Designing a nanobody against an Hpt domain protein

The target is an Hpt domain protein from Rhodobacterales.

Target sequence (possibly one domain of the full protein): MIDWDRVQELRDEIGVEDFDEVVELFLDEVEEAIARLRAAPELSTLEADLHFLKGSALNLGFETFSQLCQAGEAASAAGKAATVDLSAILNAFADSKVAFEQKLAAA

Starting nanobody, numbered sequentially along the chain rather than by an antibody scheme: QVQLQESGGGLVQAGGSLRLSCAKSGRPYRLLIYGWFRQAPGKEREFVAAINWLSGKTNYADSVKGRFTILRDKGMNTAYLQMNSLEPEDTAVYYCAADADIYVSEDEFYFWGQGTQVTVSS

No binder described here has been made or tested in a laboratory; the structures are computed, and so are the binding effects.

1. Evaluated I102V and Y110E, both in CDR3. This binder is predicted to bind far more weakly than the best design so far, which is the starting one. There, Ile102 packs on the target's Asn59 and hydrogen-bonds to it through its backbone, while Tyr110 hydrogen-bonds to the target's Glu47 and packs on Glu47, Ala48 and His51. The variant's modelled pose is too uncertain to show what replaces these contacts. One likely problem is that Y110E sets a negative charge beside Glu47, also negative. Neither swap is kept.

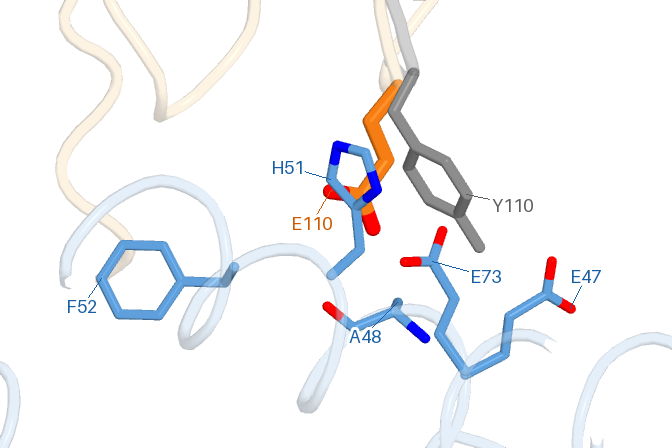
Close-up of Y110E laid onto the earlier design's pose, with the old side chain gray, the new one orange and the target's Glu47, Ala48, His51, Phe52 and Glu73 blue. The close-ups each come from a single predicted structure, whose polar contacts are dashed; the text follows the consensus of the predictions, so the two can differ.

2. Note: N52E in CDR2 with D99L in CDR3 is expected to weaken the complex with the target greatly. Asn52 hydrogen-bonds to the target's Glu13, and Asp99 hydrogen-bonds to and packs against the target's His51. No trustworthy contacts can be read for Glu52 or Leu99. N52E probably brings like charges together at Glu13, though the swaps were not separated. The start remains the best design so far.

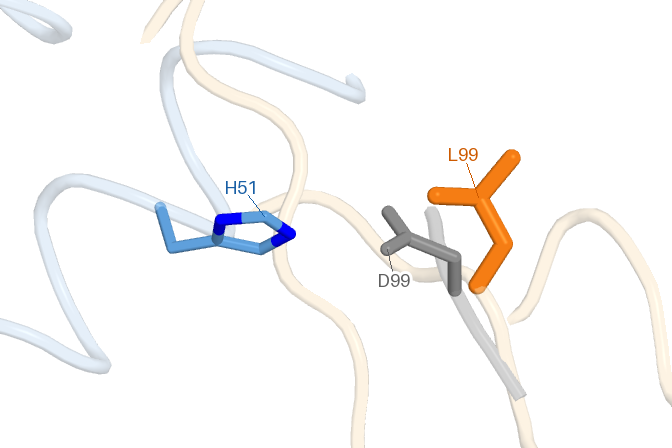
Close-up of D99L laid onto the earlier design's pose, with the target's His51.

3. Y29V in CDR1 with D99L, Y103H and Y110L in CDR3, compared with the best design so far, is predicted to reduce affinity for the target sharply. Tyr29 hydrogen-bonds to the target's Asp49 and packs on Asp49 and Phe52. Tyr103 packs on the target's Arg6 and Glu9, and its side chain hydrogen-bonds to the backbone of Glu9 and Leu10. Asp99 and Tyr110 hold His51 and the Glu47 region as before. The new arrangement is not reliably modelled. Replacing two aromatic rings with smaller aliphatic side chains may contribute. The start is retained.

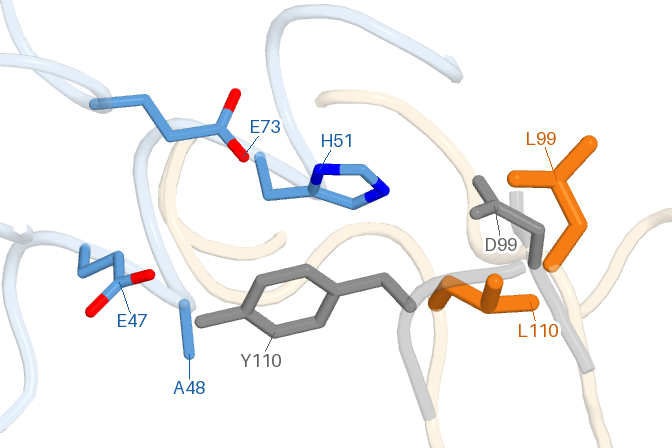
Close-up of Y110L and D99L laid onto the earlier design's pose, with the target's Glu47, Ala48, His51 and Glu73.

4. Given Y29V and R30Q in CDR1, L54G in CDR2 and D101E in CDR3, the model would expect binding that is greatly diminished. Arg30 forms a salt bridge with the target's Glu29, packs on it and hydrogen-bonds to it through its backbone. Leu54 packs on the target's Ile14 and Phe26; Asp101 forms a salt bridge with the target's Arg6 and packs on Gly55. The prediction is unsure where the replacements go. R30Q removes the positive charge facing Glu29, a plausible part of the loss. All four swaps are dropped.

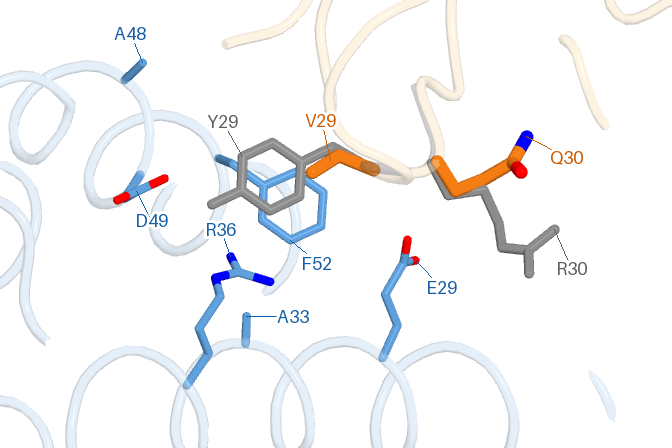
Close-up of Y29V and R30Q laid onto the earlier design's pose, with the target's Glu29, Ala33, Arg36, Ala48, Asp49 and Phe52.

5. Following Y29V and R30K, neighbors in CDR1, this binder is predicted to bind the target much more weakly. The starting Tyr29 meets the target's Asp49 and Phe52, and Arg30 meets Glu29. What Val29 and Lys30 do instead is not clear from the model. Lys30 keeps the positive charge, so lost charge cannot be the reason here; losing the aromatic ring at position 29 may be part of it. The start is still the best design so far.

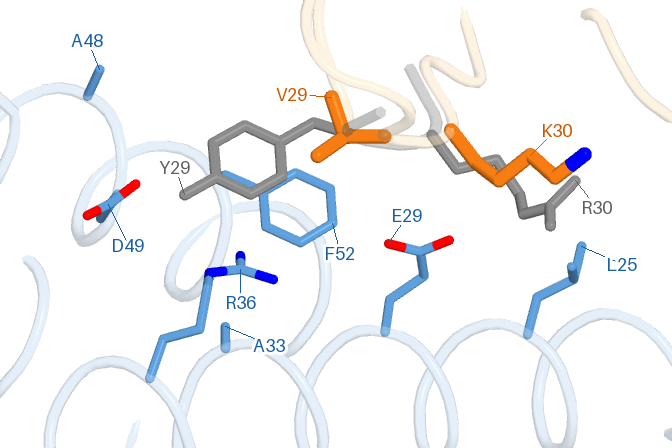
Close-up of Y29V and R30K, with the target's Leu25, Glu29, Ala33, Arg36, Ala48, Asp49 and Phe52.

6. In terms of binding, K57R in CDR2 with D99S, Y103N and Y110V in CDR3 is predicted to be a large step backward from the best design so far. Lys57 forms a salt bridge with the target's Glu13, and arginine would preserve that charge. Asp99 contacts His51, Tyr103 the Arg6 and Glu9 area, and Tyr110 the Glu47 area. The variant's own contacts cannot be assigned with confidence. Y103N and Y110V take away two aromatic rings, which may matter. Nothing is carried forward.

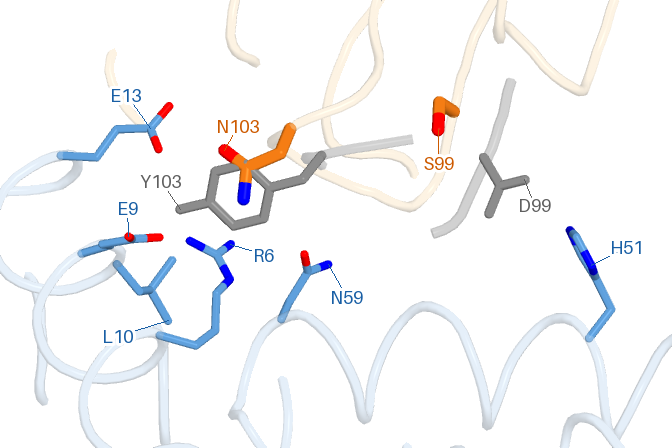
Close-up of Y103N and D99S, with the target's Arg6, Glu9, Leu10, Glu13, His51 and Asn59.

7. Evaluated R30Y in CDR1 with D99S, I102Q and Y110M in CDR3. This binder is predicted to bind far more weakly than the best design so far. The old side chains reach across the target: Arg30 to Glu29, Asp99 to His51, Ile102 to Asn59, and Tyr110 to Glu47, Ala48 and His51. None of the replacements has a dependable position. R30Y gives up the charge that pairs with Glu29, one possible cause among four swaps. The start stands.

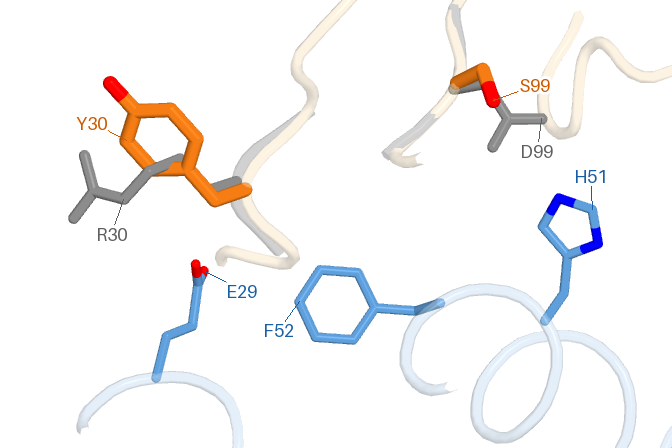
Close-up of R30Y and D99S laid onto the earlier design's pose, with the target's Glu29, His51 and Phe52.

8. Note: D101F and I102M, adjacent in CDR3, are expected to strengthen the complex with the target clearly. Asp101 gives up its salt bridge with the target's Arg6, but Phe101 packs on Arg6, Gly55, Leu58 and Asn59. Met102 keeps Ile102's packing and backbone hydrogen bond at Asn59 and also packs on Leu10 and Phe26. Elsewhere, Arg30 now packs on Leu25 and Tyr103 hydrogen-bonds to Glu13, while Leu54 loses Ile14. The wider hydrophobic contact probably outweighs the lost charge pair. Both swaps are carried forward.

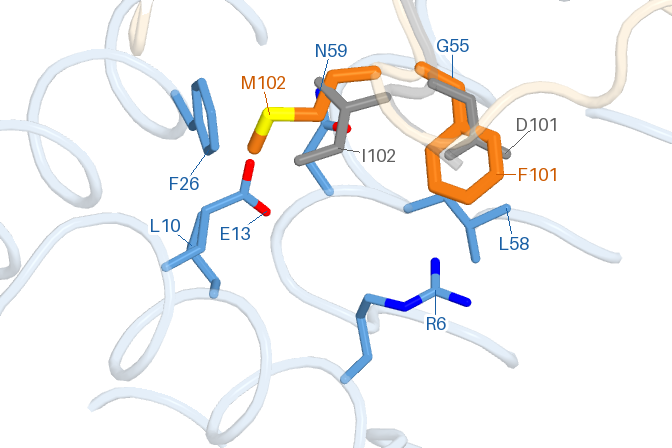
Close-up of D101F and I102M, with the target's Arg6, Leu10, Glu13, Phe26, Gly55, Leu58 and Asn59.

9. L31F in CDR1, S55G in CDR2, and F101M and F111Y in CDR3, compared with the best design so far, are predicted to reduce affinity for the target sharply. Phe101 packs on the target's Arg6, Gly55, Leu58 and Asn59. The other original residues have only marginal contact: Leu31 with Phe52, Ser55 with Glu13, and Phe111 with Ala48 and His51. The new pose is not dependable. F101M loses an aromatic ring from a well-packed spot, a tentative explanation. The variant is set aside.

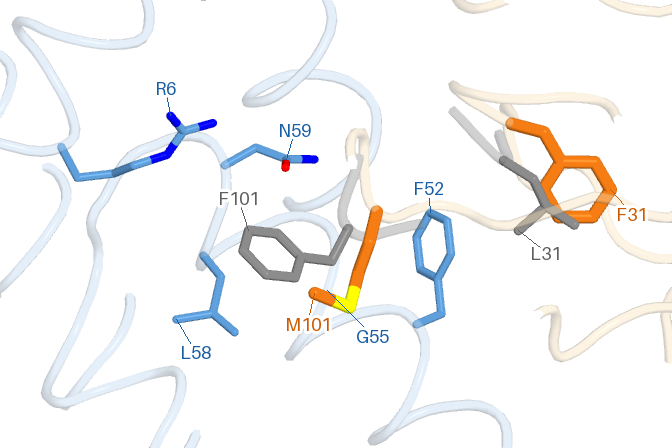
Close-up of F101M and L31F, with the target's Arg6, Phe52, Gly55, Leu58 and Asn59.

10. Given Y29F in CDR1, S55G in CDR2, and F101G and Y103T in CDR3, the model would expect binding that is greatly diminished. Tyr29 hydrogen-bonds to the target's Asp49, and phenylalanine keeps the ring but not the hydroxyl. Tyr103 packs on the target's Arg6 and Glu13 and hydrogen-bonds to Glu13. The replacement contacts remain unresolved. F101G removes a large packing side chain altogether, which probably hurts. The best design so far is unchanged.

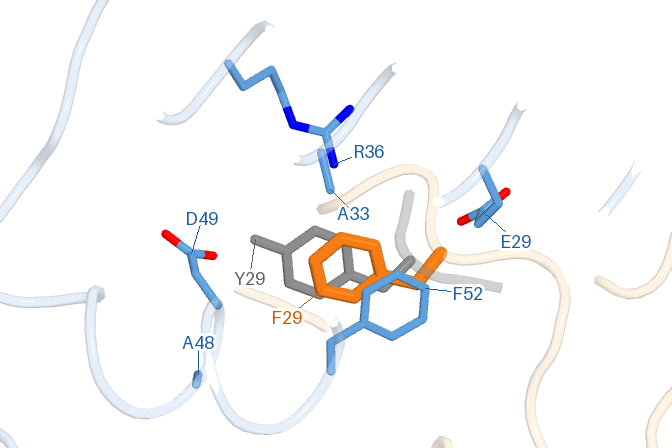
Close-up of Y29F, with the target's Glu29, Ala33, Arg36, Ala48, Asp49 and Phe52.

11. Following Y103E and Y110H, both in CDR3, this binder is predicted to bind the target much more weakly. Tyr103 touches the target's Arg6 and Glu13, while Tyr110 hydrogen-bonds to Glu47 and packs on Glu47, Ala48 and His51. The model gives no firm placement for either new side chain. Y103E likely sets a negative charge near Glu13, which would repel it; the share due to Y110H is unknown. Both swaps are discarded.

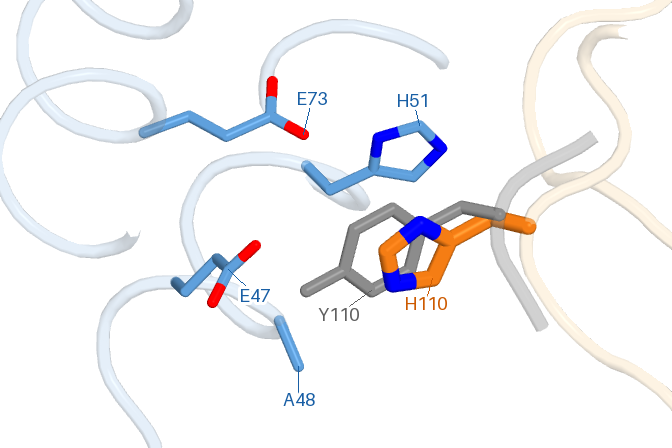
Close-up of Y110H, with the target's Glu47, Ala48, His51 and Glu73.

12. In terms of binding, R27Q and Y29W in CDR1 with F101R and F111K in CDR3 is predicted to be a large step backward from the best design so far. Arg27 forms salt bridges with the target's Glu42 and Asp49 and hydrogen-bonds to Thr45. Tyr29 sits at Asp49 and Phe52, and Phe101 packs beside Arg6. The variant's contacts are too uncertain to compare. F101R may bring a positive charge close to Arg6, an unfavorable pairing. None of the swaps is kept.

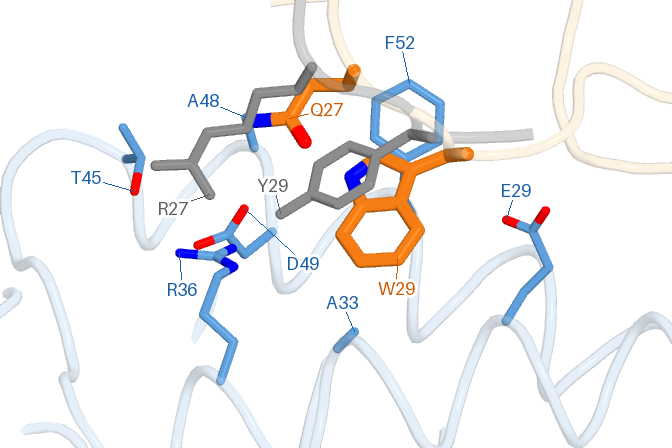
Close-up of Y29W and R27Q, with the target's Glu29, Ala33, Arg36, Thr45, Ala48, Asp49 and Phe52.

13. Evaluated Y29P, R30L and L31F in CDR1 with D99H in CDR3. This binder is predicted to bind far more weakly than the best design so far. Arg30 packs on the target's Leu25 and Glu29 and holds Glu29 by a salt bridge and a backbone hydrogen bond. Asp99 hydrogen-bonds to His51. Where the new residues settle is unresolved. R30L cannot form the salt bridge, a likely but unisolated cost. The earlier design is kept.

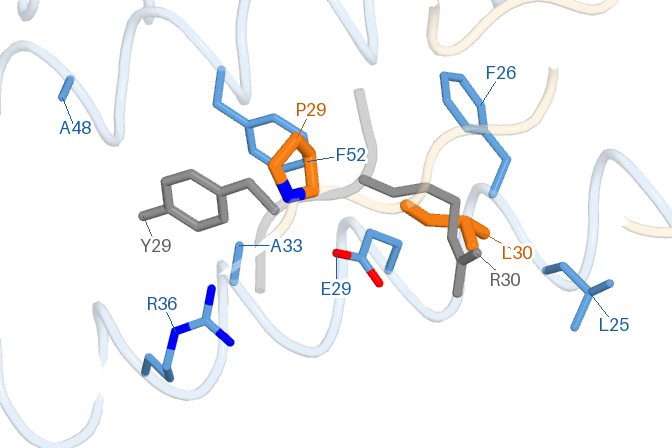
Close-up of R30L and Y29P, with the target's Leu25, Phe26, Glu29, Ala33, Arg36, Ala48 and Phe52.

14. Note: R30V in CDR1 with A100V, V104F and Y110G in CDR3 is expected to weaken the complex with the target greatly. Ala100 packs on the target's Phe52, Gly55 and Ser56, and its backbone hydrogen-bonds to Asn59. Val104 has no lasting contact with the target. The altered interface cannot be read reliably. Y110G strips away the side chain that covers Glu47, Ala48 and His51, which may explain part of the loss. The best design so far stays in place.

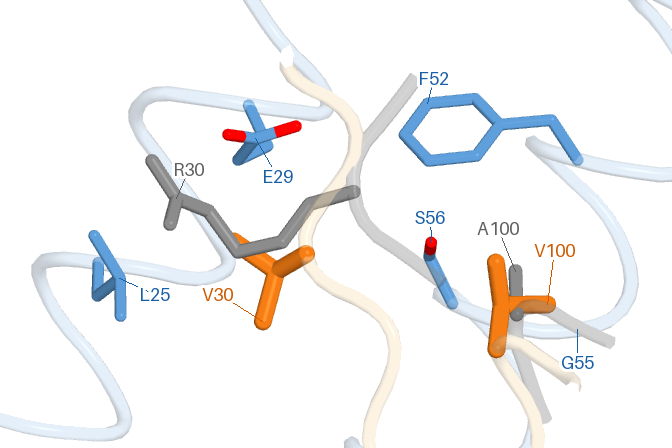
Close-up of A100V and R30V, with the target's Leu25, Glu29, Phe52, Gly55 and Ser56.

15. L31M in CDR1 with A100P, Y103H and Y110F in CDR3, compared with the best design so far, is predicted to enhance affinity for the target greatly. Phe110 loses the hydrogen bond to the target's Glu47 but still packs on Glu47, Ala48 and His51. Pro100 packs on His51, Phe52 and Gly55 and keeps the backbone hydrogen bond to Asn59. His103 packs only on Arg6, and Met31 merely grazes Phe52, as Leu31 did. Phe111 gains Ala48; Arg30 loses its backbone hydrogen bond, Leu54 loses Phe26 and Phe101 loses Asn59. These contacts do not explain so large a gain. All four swaps are carried forward.

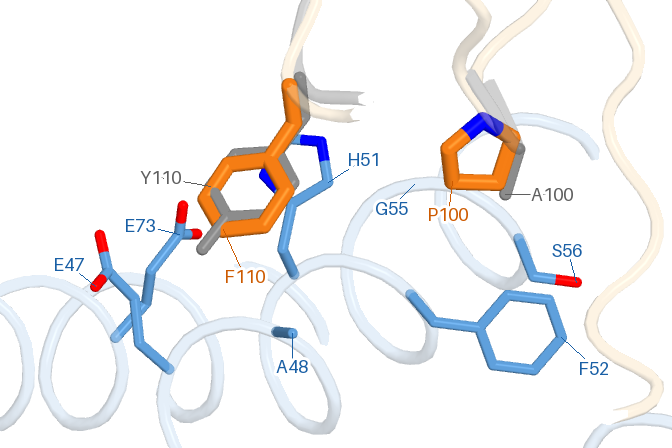
Close-up of A100P and Y110F, with the target's Glu47, Ala48, His51, Phe52, Gly55, Ser56 and Glu73.

16. Given R27S, L32Q and I33R in CDR1 with N52A in CDR2, the model would expect binding that is clearly improved. Ser27 drops Arg27's salt bridge with the target's Asp49, and Ala52 drops Asn52's hydrogen bond to Glu13. Gln32 still packs on Phe26 but leaves Asn59; position 33 has no steady target contact before or after. Elsewhere, Arg30 regains its backbone hydrogen bond to Glu29, Leu54 packs on Phe26 again, and Gln1 trades Ala48 for Thr45. The contacts do not clearly account for the gain. All four swaps are carried forward.

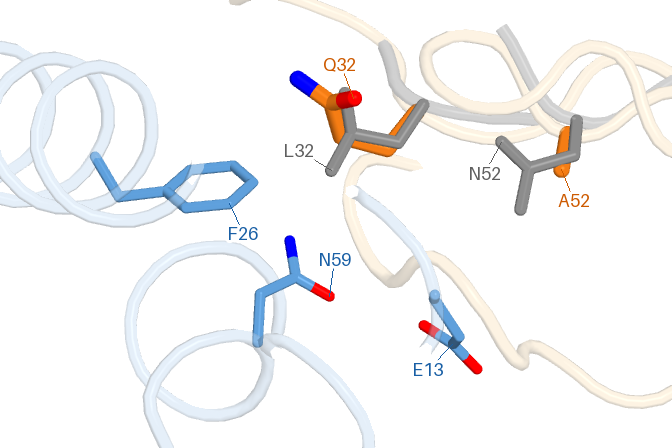
Close-up of L32Q and N52A, with the target's Glu13, Phe26 and Asn59.

17. Following M31L in CDR1 with P100A, H103Y and F110Y in CDR3, this binder is predicted to bind the target more weakly. Tyr110 adds a hydrogen bond to the target's Glu47 while keeping Phe110's packing. Tyr103 keeps a hydrogen bond to Glu13 and packs on Arg6, Glu9 and Glu13, but loses the one to Arg6. Ala100 exchanges His51 for Gly55, and Leu31 loses its slight touch on Phe52. Ser55 gains Glu13, whereas Tyr29 no longer packs on Asp49, nor Phe111 on Ala48. This mixed picture does not explain the loss. The previous design is retained.

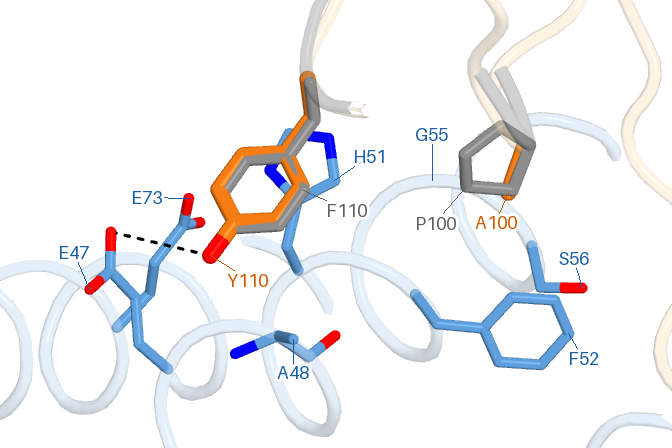
Close-up of P100A and F110Y, with the target's Glu47, Ala48, His51, Phe52, Gly55, Ser56 and Glu73.

18. In terms of binding, Q32L in CDR1 with P100A, F101D and F110Y in CDR3 is predicted to be a large step backward from the best design so far. Asp101 still packs on the target's Gly55 but loses Leu58. Ala100 loses His51, and Phe111 loses Ala48. Leu32 keeps Phe26, and Tyr110 adds hydrogen bonds to Glu47's side and to Ala48's backbone. F101D probably costs hydrophobic packing at Leu58, though the swaps came together. None is kept.

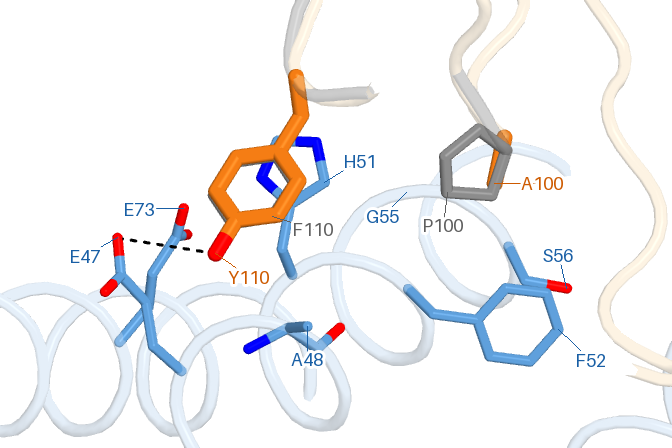
Close-up of F110Y and P100A, with the target's Glu47, Ala48, His51, Phe52, Gly55, Ser56 and Glu73.

The best design overall is the sixteenth variant, predicted to bind far more strongly than the start: QVQLQESGGGLVQAGGSLRLSCAKSGSPYRMQRYGWFRQAPGKEREFVAAIAWLSGKTNYADSVKGRFTILRDKGMNTAYLQMNSLEPEDTAVYYCAADPFMHVSEDEFFFWGQGTQVTVSS

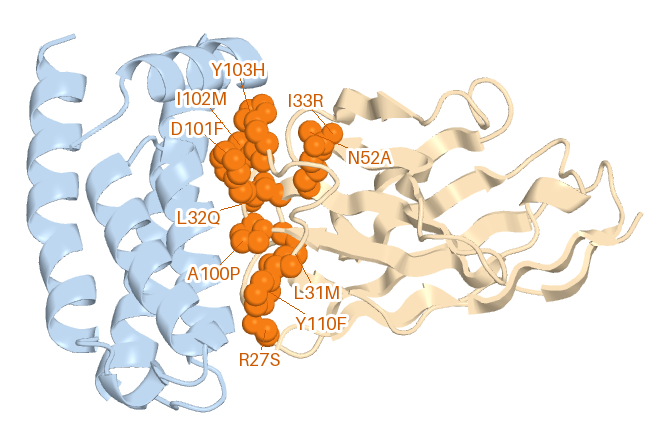
The whole final complex, with the target pale blue, the binder pale orange and the side chains that differ from the start shown as orange spheres.

What this target wants from a binder, as far as the predictions go, is a well-packed CDR3 supported by a few polar anchors. At position 110 they favor phenylalanine or tyrosine over Glu47, Ala48 and His51. Phenylalanine is in the best design, so the hydroxyl seems dispensable; glutamate, histidine, glycine and the aliphatic swaps all appeared in much weaker variants. Position 101 favors phenylalanine against Gly55 and Leu58, and position 102 favors methionine against Leu10, Phe26 and Asn59. Proline at 100 looks useful, since both variants returning to alanine were weaker, but other swaps came with it. Histidine at 103 appears in both a poor variant and the best one, so its value depends on context.

Tyr29, Arg30 and Asp99 are best left alone: they meet Asp49 and Phe52, Glu29, and His51 respectively, and every variant changing them was predicted to be much weaker, even with lysine at 30 or phenylalanine at 29. Leu54 supplies hydrophobic contact with Ile14 and Phe26. By contrast, the polar contacts of Arg27 and Asn52 appear expendable, at least together.

The predictions advise against adding negative charge near Glu13 or Glu47, or positive charge near Arg6. Because swaps were always made in groups, these are leads to test one at a time, not settled rules.